The target is a nucleoside 2-deoxyribosyltransferase, an enzyme that moves deoxyribose between nucleobases, and the binder is an antibody Fv. Every structure here is a model, and every verdict on binding is a prediction resting on how that modelled interface scores; nothing has been measured.

Target sequence: MKPTVYLAGPITGTSYDECADWRDQVKMWLAPSIVAYSPLRSKQYLRNETNVKDAYDEFVLSTQRGIYTRDLYDCRTKDLIFVNFLGAQKVSIGTVMEIAWAAAFNKLIVLVMEKEGNIHEHSMLREACPLRAETLEDGLFITKALLLP

Starting binder, heavy chain then light chain: VH: DVQLQESGPSLVKPSQTLSLTCSVTGDSISTGFWSWIRKFPGNRLEYMGYVAALDSAEYNPSLKSRISITRDTSKNQYYLDLNSVTTEDTATYYCANLFRPYWGQGTLVTVSA VL: DIVLTQSPATLSVTPGNSVSLSCRASQSIRRFLHWYQQKSHESPRLLIKYAKKLVSGIPSRFRGRGRGTRFRLSINSVETEDFGMYFCQQNIIPLPTFGGGTKLEIK

Here is the predicted structure of the unmutated complex.
Amino acid sequence: MKPTVYLAGPITGTSYDECADWRDQVKMWLAPSIVAYSPLRSKQYLRNETNVKDAYDEFVLSTQRGIYTRDLYDCRTKDLIFVNFLGAQKVSIGTVMEIAWAAAFNKLIVLVMEKEGNIHEHSMLREACPLRAETLEDGLFITKALLLP
Amino acid sequence: DVQLQESGPSLVKPSQTLSLTCSVTGDSISTGFWSWIRKFPGNRLEYMGYVAALDSAEYNPSLKSRISITRDTSKNQYYLDLNSVTTEDTATYYCANLFRPYWGQGTLVTVSA
Amino acid sequence: DIVLTQSPATLSVTPGNSVSLSCRASQSIRRFLHWYQQKSHESPRLLIKYAKKLVSGIPSRFRGRGRGTRFRLSINSVETEDFGMYFCQQNIIPLPTFGGGTKLEIK
């Protein structure tokens, strides 16, 4: 079975392209040896959003309950949680919850975040995420080193 | 400030091996994708390949049989070896990291008898 | 392999006029298309990343558009400092490729 990774990071308040582009790139760079799961999978109906909302009640995977349910499932079932906070302008409570879930489930967590000045900097996150990188490509290196022989 | 600096011969004879060094200051090569790119006299750019963590490398298929890109993290340097050169390998050679991004100044290498 | 085809090969323009350069990919590269400028005796300079995102410090007269297989770089009101080579580059897969380039020259 190939190792699995969940791609966590802010979505609400960003454009679809902002939150999807890095996830698509990470997925392509990890393939085929590592399978990455995006919280945006099967949500192509968001592709033109310039400001993604908290919920979209017309789509079952994008209701508040739908988002919560699948995000929790992904954090419970994937081998590693890859978290990207680069460039974040607002605290993403949803992403912080996913980190907390991953920690409680004893998952590997790779945190990609600026060395200093990120709005998410907090002692609790430092304790939960000891495997830290300052660039997306360094996060990819750590992920491969953890999951591949 | 990060600097990438190419060094090596400016003239190589056909059939010989072209060997270049990239010296990196201001950042570590222990992670990331460290590349060689060349520009031919007609202004065409060719991505030659990279070396990355665990000495993993990937090469342009057109060069695969004669190219080697290696690194020495203790010296913070990485290297290009291009075997069996011909006059068609005459180009300006750049070291680069396209993801940070960084580019060297480039060094002209002429392949001539 | 992903082939990038740029056109035209050469574009002659009078300063003050506007131009548009084309890049076509052999298969979809989504938005993973970047534009570089290279002047004589200089290293390439990144202008636009991810098809549309202007790099900090690049003049707003540069604009990128497109996705999938068709991309364009526009320069509104060309200035004398803009003459040189322009390359598109993809990195949707780990081994990047470049387009053949467009030379922008004074008419």
């Amino acid at each position: 079975m190939k190792p699995t990774v969940y791609l966590a990071g802010p979505i609400t308040g960003t454009s679809y392209d902002e939150c999807a582009d890095w996830r698509d790139q990470v997925k392509m760079w990890l393939a085929p040896s590592i399978v990455a799961y995006s919280p945006l999978r099967s949500k192509q109906y968001l592709r033109n959003e310039t400001n993604v909302k908290d919920a979209y009640d017309e789509f079952v995977l994008s209701t508040q309950r739908g988002i919560y349910t699948r995000d929790l499932y992904d954090c419970r079932t994937k081998d590693l949680i890859f978290v990207n906070f680069l460039g974040a302008q607002k605290v993403s409570i949803g992403t912080v919850m996913e980190i907390a879930w991953a920690a409680a489930f004893n998952k590997l967590i790779v945190l990609v975040m600026e060395k200093e000045g990120n709005i998410h900097e907090h002692s609790m996150l430092r304790e939960a995420c000891p495997l830290r990188a300052e660039t997306l490509e360094d996060g990819l290196f750590i992920t491969k080193a953890l999951l591949l022989p | 400030d990060v600097q990438l600096q190419e060094s090596g011969p400016s003239l190589v004879k056909p059939s010989q091996t072209l060997s270049l060094t990239c010296s990196v200051t201001g950042d570590s090569i222990s992670t990331g994708f460290w590349s060689w790119i060349r520009k031919f006299p007609g202004n065409r750019l060719e991505y030659m390949g990279y070396v990355a963590a665990l000495d993993s490398a990937e090469y342009n298929p057109s060069l695969k049989s004669r190219i080697s890109i290696t690194r020495d993290t203790s010296k913070n340097q990485y290297y290009l070896d291009l075997n069996s050169v011909t006059t068609e390998d005459t180009a300006t050679y750049y070291c680069a990291n396209l993801f940070r991004p960084y580019w060297g100044q480039g060094t002209l290498v002429t392949v001539s008898a | 392999d992903i082939v990038l085809t740029q056109s035209p090969a050469t574009l002659s323009v009078t300063p003050g006029n506007s131009v548009s350069l084309s890049c076509r990919a052999s298969q979809s590269i989504r938005r993973f298309l970047h534009w570089y400028q290279q002047k004589s005796h200089e290293s390439p300079r990144l202008l636009i990343k991810y098809a549309k995102k202007l790099v900090s410090g690049i003049p707003s007269r540069f604009r990128g558009r497109g996705r999938g297989t068709r991309f364009r770089l526009s320069i509104n009101s060309v200035e004398t400092e803009d003459f040189g080579m322009y390359f598109c580059q993809q990195n949707i897969i780990p081994l990047p490729t470049f387009g053949g380039g467009t030379k922008l020259e004074i008419k």

Residues are numbered sequentially along each chain. The starting design sits on two helical stretches of the target. The light chain covers the first, which is rich in acids: light-chain R30 and R31 form salt bridges with target D24 and D17, light-chain F32 packs against D21, D24 and Q25, and light-chain Y50 hydrogen-bonds to Q25. The heavy chain covers the second. Heavy-chain T31 hydrogen-bonds to target D138 and packs on F141, which A53 also touches. Heavy-chain F33 and F99 lie against target W29 and E137, while heavy-chain R100 forms salt bridges with E137 and D138.

## Step 1: light-chain F32W

This mutation enlarges an aromatic side chain in CDR-L1. The mutant is a poorer predicted binder, so the parent sequence stays as it is. In the parent, light-chain F32 packs against target D21, D24 and Q25. With tryptophan, the model no longer places the binder with confidence, so there are no new contacts to read. The likeliest reason is size: tryptophan keeps the aromatic character but needs more room.

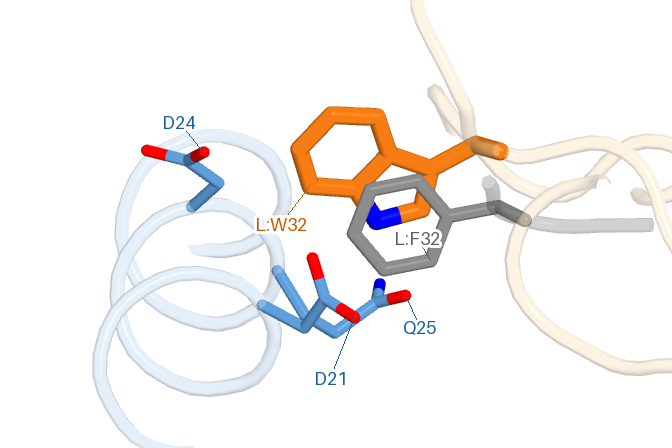
Close-up of light-chain F32W, with the old side chain in gray, the new one in orange and target residues D21, D24 and Q25 in blue. Each close-up shows one of several predicted models, with close polar atoms joined by dashes; the description keeps to bonds found in a majority of the models.

## Step 2: heavy-chain T31S

Here a CDR-H1 threonine loses its methyl group. Predicted affinity rises, and the mutation is carried into the parent sequence. Heavy-chain T31 hydrogen-bonds to target D138 and packs on F141; S31 keeps the hydrogen bond and gives up the packing. Heavy-chain F33 now packs on F141, and the backbone of light-chain N91 hydrogen-bonds to Q25. Against that, heavy-chain R100 loses its salt bridge with D138, F99 its packing on E137, and light-chain Y50 its hydrogen bond to Q25. Perhaps the smaller serine leaves F141 open to the larger, aromatic F33.

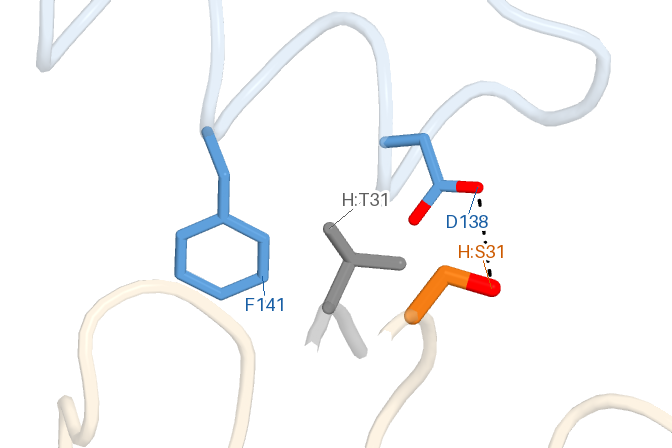
Close-up of heavy-chain T31S with target residues D138 and F141.

## Step 3: heavy-chain G32D

The next mutation puts an acidic side chain on a CDR-H1 glycine. It is computed to be strongly unfavorable, and the parent sequence is kept. Heavy-chain G32 has no side chain to offer; its contact is a backbone hydrogen bond to target D138. With aspartate, no reliable placement emerges. A plausible reason is that this tight spot has little room for a side chain.

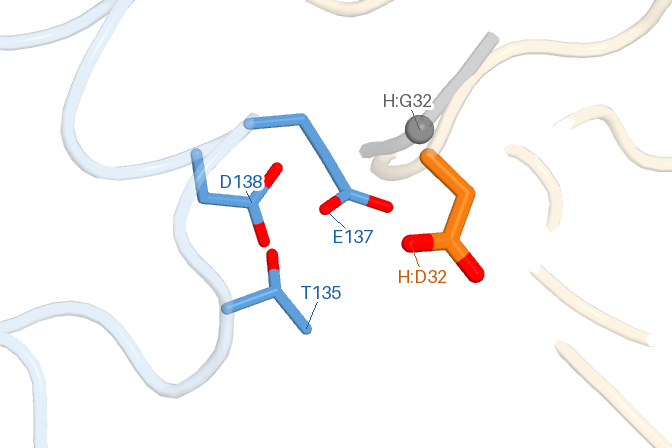
Close-up of heavy-chain G32D, the variant laid onto the earlier design's pose, with target residues T135, E137 and D138.

## Step 4: heavy-chain S56L

In CDR-H2, a small polar residue becomes a larger greasy one. Predicted affinity falls sharply, and the mutation is dropped. Heavy-chain S56 packs on target F141, so a leucine might look like a natural partner for that ring. Yet the model loses confidence in the whole arrangement, probably because leucine is too bulky for the space serine fills.

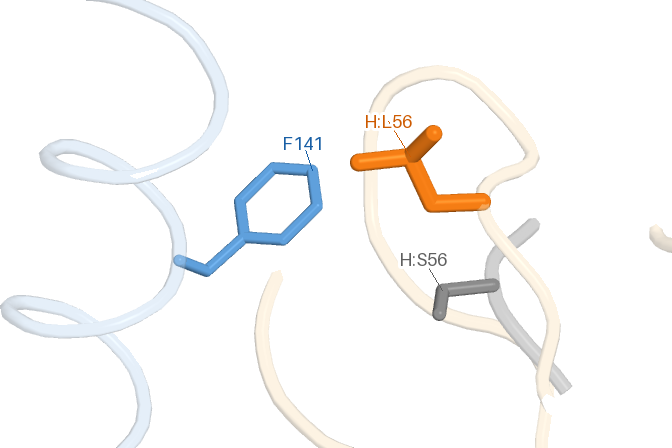
Close-up of heavy-chain S56L with target residue F141.

## Step 5: heavy-chain G32N

This mutation returns to the CDR-H1 glycine, now with a neutral polar side chain. The mutant is a far poorer predicted binder, and the parent sequence stands. Again the parent contact is the backbone hydrogen bond from heavy-chain G32 to target D138, and again the variant has no dependable pose. Since asparagine carries no charge, the added bulk is a likelier culprit than repulsion.

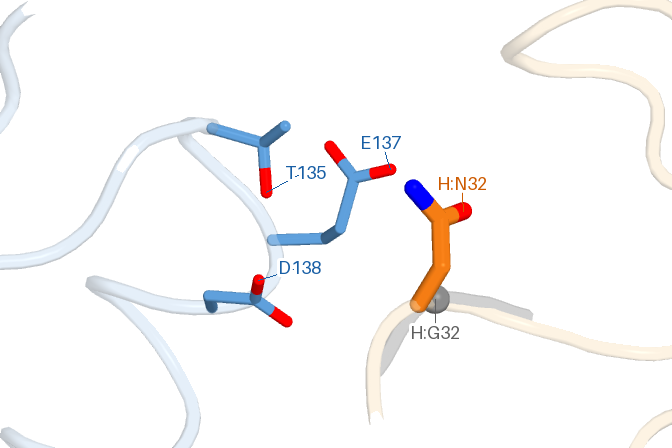
Close-up of heavy-chain G32N, the variant laid onto the earlier design's pose, with target residues T135, E137 and D138.

## Step 6: light-chain R31K

One basic residue replaces another in CDR-L1. The change is computed to be favorable and joins the parent sequence. Light-chain R31 packs on target D17 and D21 and forms a salt bridge with D21; K31 only packs on D21. Nearby, light-chain R67 picks up a salt bridge with D21, R30 packs on A20, and I92 packs on Q25. The heavy chain pays for this, as S31 loses its hydrogen bond to D138 and F33 its packing on W29. Lysine keeps the positive charge that suits this acidic surface, but the mixed contacts do not fully explain the gain.

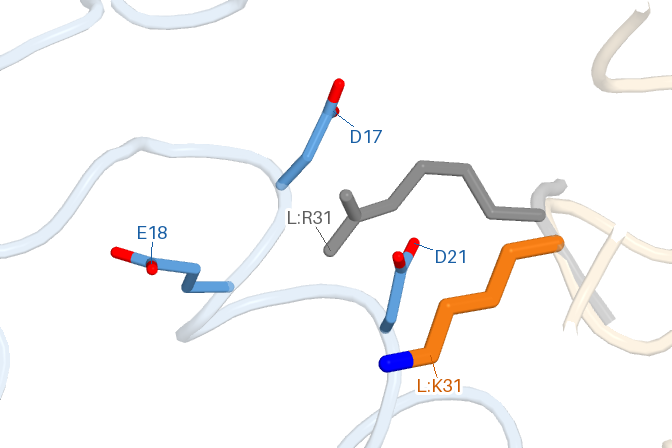
Close-up of light-chain R31K with target residues D17, E18 and D21.

## Step 7: heavy-chain S56F

The CDR-H2 serine is tested again, this time as an aromatic. Predicted affinity drops steeply, and the parent sequence is unchanged. Heavy-chain S56 packs on target F141, and a phenylalanine could in principle stack there. Instead the modelled pose becomes unreliable, which fits the idea that a large side chain is not accommodated here.

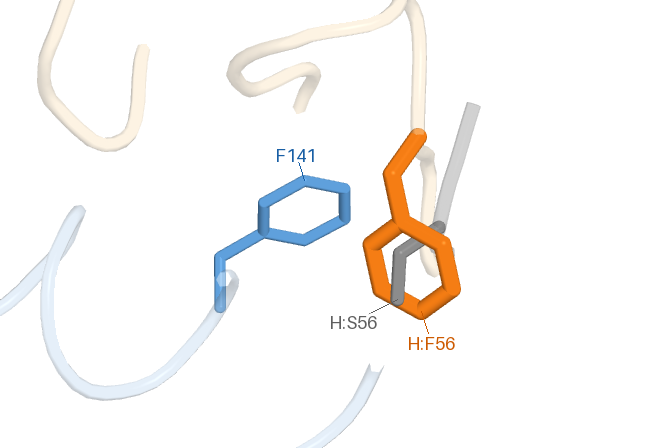
Close-up of heavy-chain S56F with target residue F141.

## Step 8: light-chain R30K

This is the same arginine-to-lysine exchange, one position earlier in CDR-L1. Here the mutant is a poorer predicted binder and is not kept. Light-chain R30 forms salt bridges with target D17, D21 and D24 and packs on A20, D21 and D24, whereas K30 makes only slight contact with D24. Light-chain N91 gains a backbone hydrogen bond to W29, but light-chain I92 and heavy-chain Y50 lose packing on Q25 and F141. Both side chains are positive, so arginine's larger, multiply bonding head group probably makes the difference.

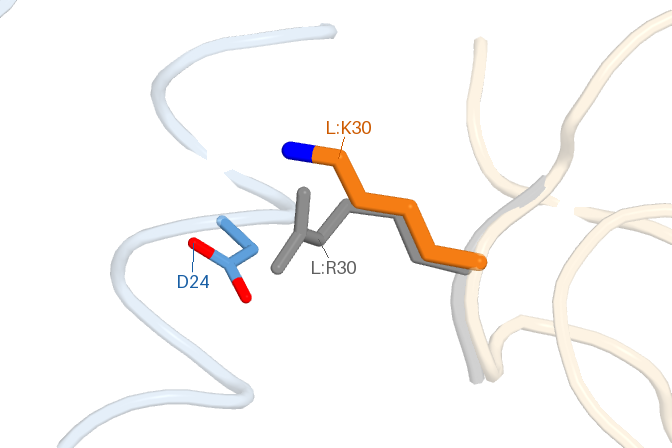
Close-up of light-chain R30K, the old binder laid onto the new pose, with target residue D24.

## Step 9: heavy-chain L54F

A CDR-H2 leucine becomes phenylalanine. The prediction is essentially unchanged, and the parent sequence is retained. Heavy-chain L54 only grazes target F141 and A145, while F54 packs on both. Heavy-chain Y50, however, loses its own packing on F141, so one greasy contact may simply be paying for another.

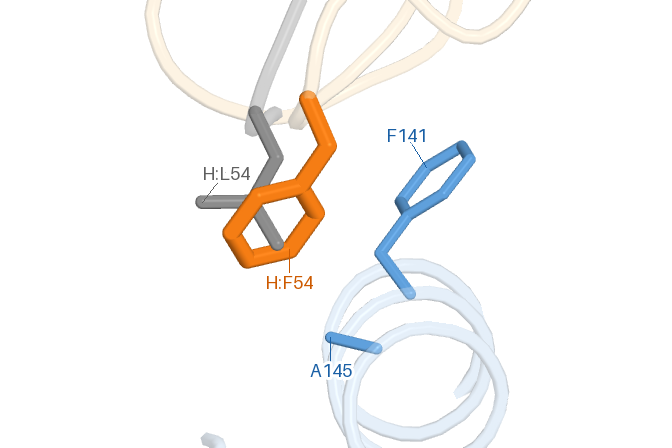
Close-up of heavy-chain L54F with target residues F141 and A145.

## Step 10: heavy-chain A53L

Next to it in CDR-H2, an alanine grows into a leucine. Predicted affinity rises, and the parent sequence takes up the mutation. Heavy-chain A53 packs on target F141 alone; L53 reaches D138, F141 and I142. The pose shifts, bringing heavy-chain S31 against E134, with a hydrogen bond, and L54 against F141, while F33, Y50 and A52 come off F141. The larger nonpolar side chain likely helps by covering more of the greasy F141 and I142 surface.

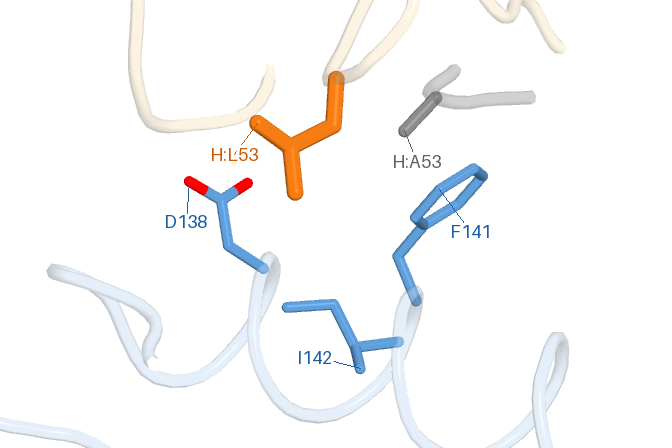
Close-up of heavy-chain A53L with target residues D138, F141 and I142.

## Step 11: light-chain I92T

In CDR-L3, a greasy isoleucine gives way to a smaller, more polar threonine. The mutant is predicted to bind about as well as its parent, which is kept. Light-chain I92 packs on target M28; T92 touches M28 and W29 only lightly. Light-chain I93 gains packing on W29 and L140, but K31 loses its salt bridge and packing with D24, and R30 its packing on M28. These changes may roughly cancel.

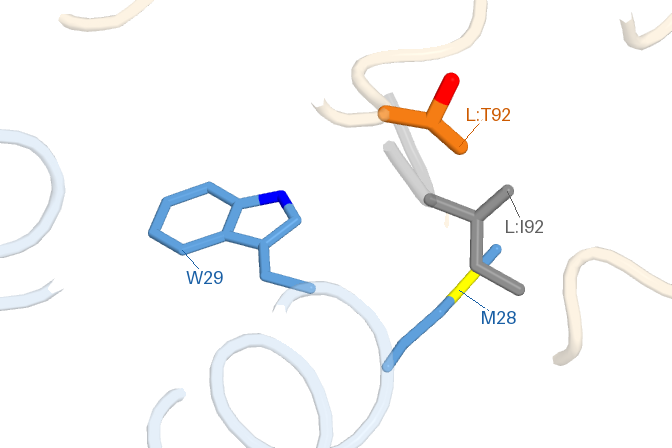
Close-up of light-chain I92T, the old binder laid onto the new pose, with target residues M28 and W29.

## Step 12: heavy-chain G32R

The CDR-H1 glycine now receives a long basic side chain. The mutation is computed to be highly unfavorable, and the parent sequence remains. Opposite charges might seem promising beside target D138, to which the backbone of heavy-chain G32 hydrogen-bonds, but the model finds no trustworthy pose. Acidic, neutral and basic replacements all fail in prediction, which points to the side chain's presence rather than its charge.

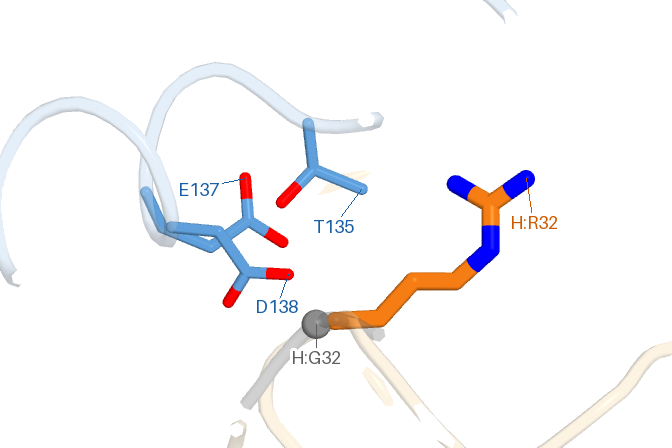
Close-up of heavy-chain G32R, the variant laid onto the earlier design's pose, with target residues T135, E137 and D138.

## Step 13: light-chain Y50F

This CDR-L2 mutation removes a single hydroxyl group. Predicted affinity falls dramatically, and the parent sequence holds. Light-chain Y50 packs on target D21; F50 keeps no steady contact with the target, and heavy-chain S31 loses its packing on E134. The tyrosine hydroxyl probably suits the acidic surroundings better than a bare ring, though the few contacts lost do not account for so large a drop.

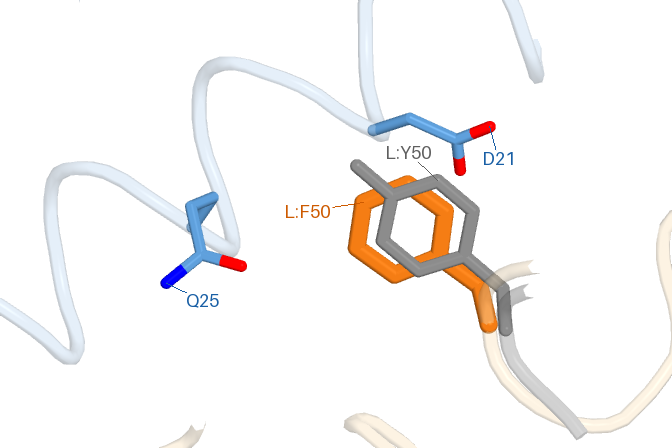
Close-up of light-chain Y50F with target residues D21 and Q25.

## Step 14: light-chain P94L

A CDR-L3 proline becomes leucine. This is a better predicted binder, and the mutation is adopted. Light-chain P94 packs on target W29; L94 keeps that contact and adds L140, while heavy-chain F33 regains packing on F141. Leucine's longer nonpolar side chain plausibly suits this greasy patch.

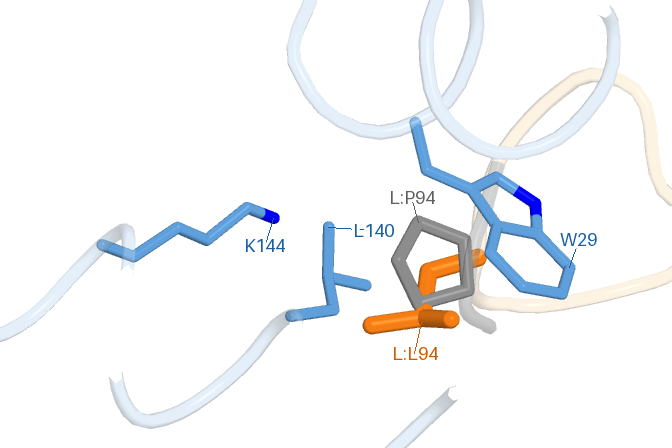
Close-up of light-chain P94L with target residues W29, L140 and K144.

The best design overall is this last parent sequence, which carries heavy-chain T31S and A53L with light-chain R31K and P94L. It is a far better predicted binder than the starting design.

Final binder, heavy chain then light chain: VH: DVQLQESGPSLVKPSQTLSLTCSVTGDSISSGFWSWIRKFPGNRLEYMGYVALLDSAEYNPSLKSRISITRDTSKNQYYLDLNSVTTEDTATYYCANLFRPYWGQGTLVTVSA VL: DIVLTQSPATLSVTPGNSVSLSCRASQSIRKFLHWYQQKSHESPRLLIKYAKKLVSGIPSRFRGRGRGTRFRLSINSVETEDFGMYFCQQNIILLPTFGGGTKLEIK

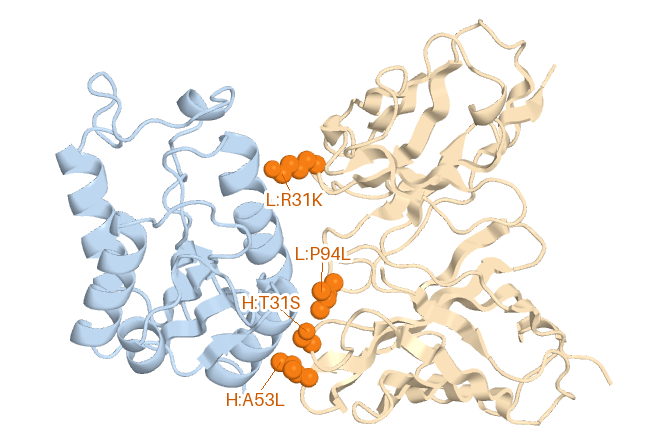
The whole final complex, with the target in pale blue, the binder in pale orange, and the side chains that differ from the start as orange spheres.

## What this target wants from a binder

The predictions favor a binder that matches two kinds of surface. Around target F141, I142, L140 and W29, they favor nonpolar side chains of moderate size: leucine at heavy-chain 53 and light-chain 94. Heavy-chain 54 accepts leucine or phenylalanine about equally, and light-chain 92 tolerates isoleucine or threonine. Heavy-chain F33 and F99 also pack here, but were never varied.

Along the acidic stretch of D17, D21 and D24, positive charge suits light-chain 30 and 31, yet the two differ: arginine is favored at 30, lysine at 31. Light-chain 32 prefers phenylalanine to tryptophan, and light-chain 50 appears to need tyrosine's hydroxyl. On the acidic side of the second stretch, heavy-chain R100 keeps its salt bridge with E137, though it too is untested.

Space matters as much as chemistry. The predictions favor leaving heavy-chain G32 bare, keeping serine at heavy-chain 56 rather than leucine or phenylalanine, and choosing serine over threonine at heavy-chain 31. A greasy neighbor on the target is therefore not, by itself, a reason to add a bulky side chain.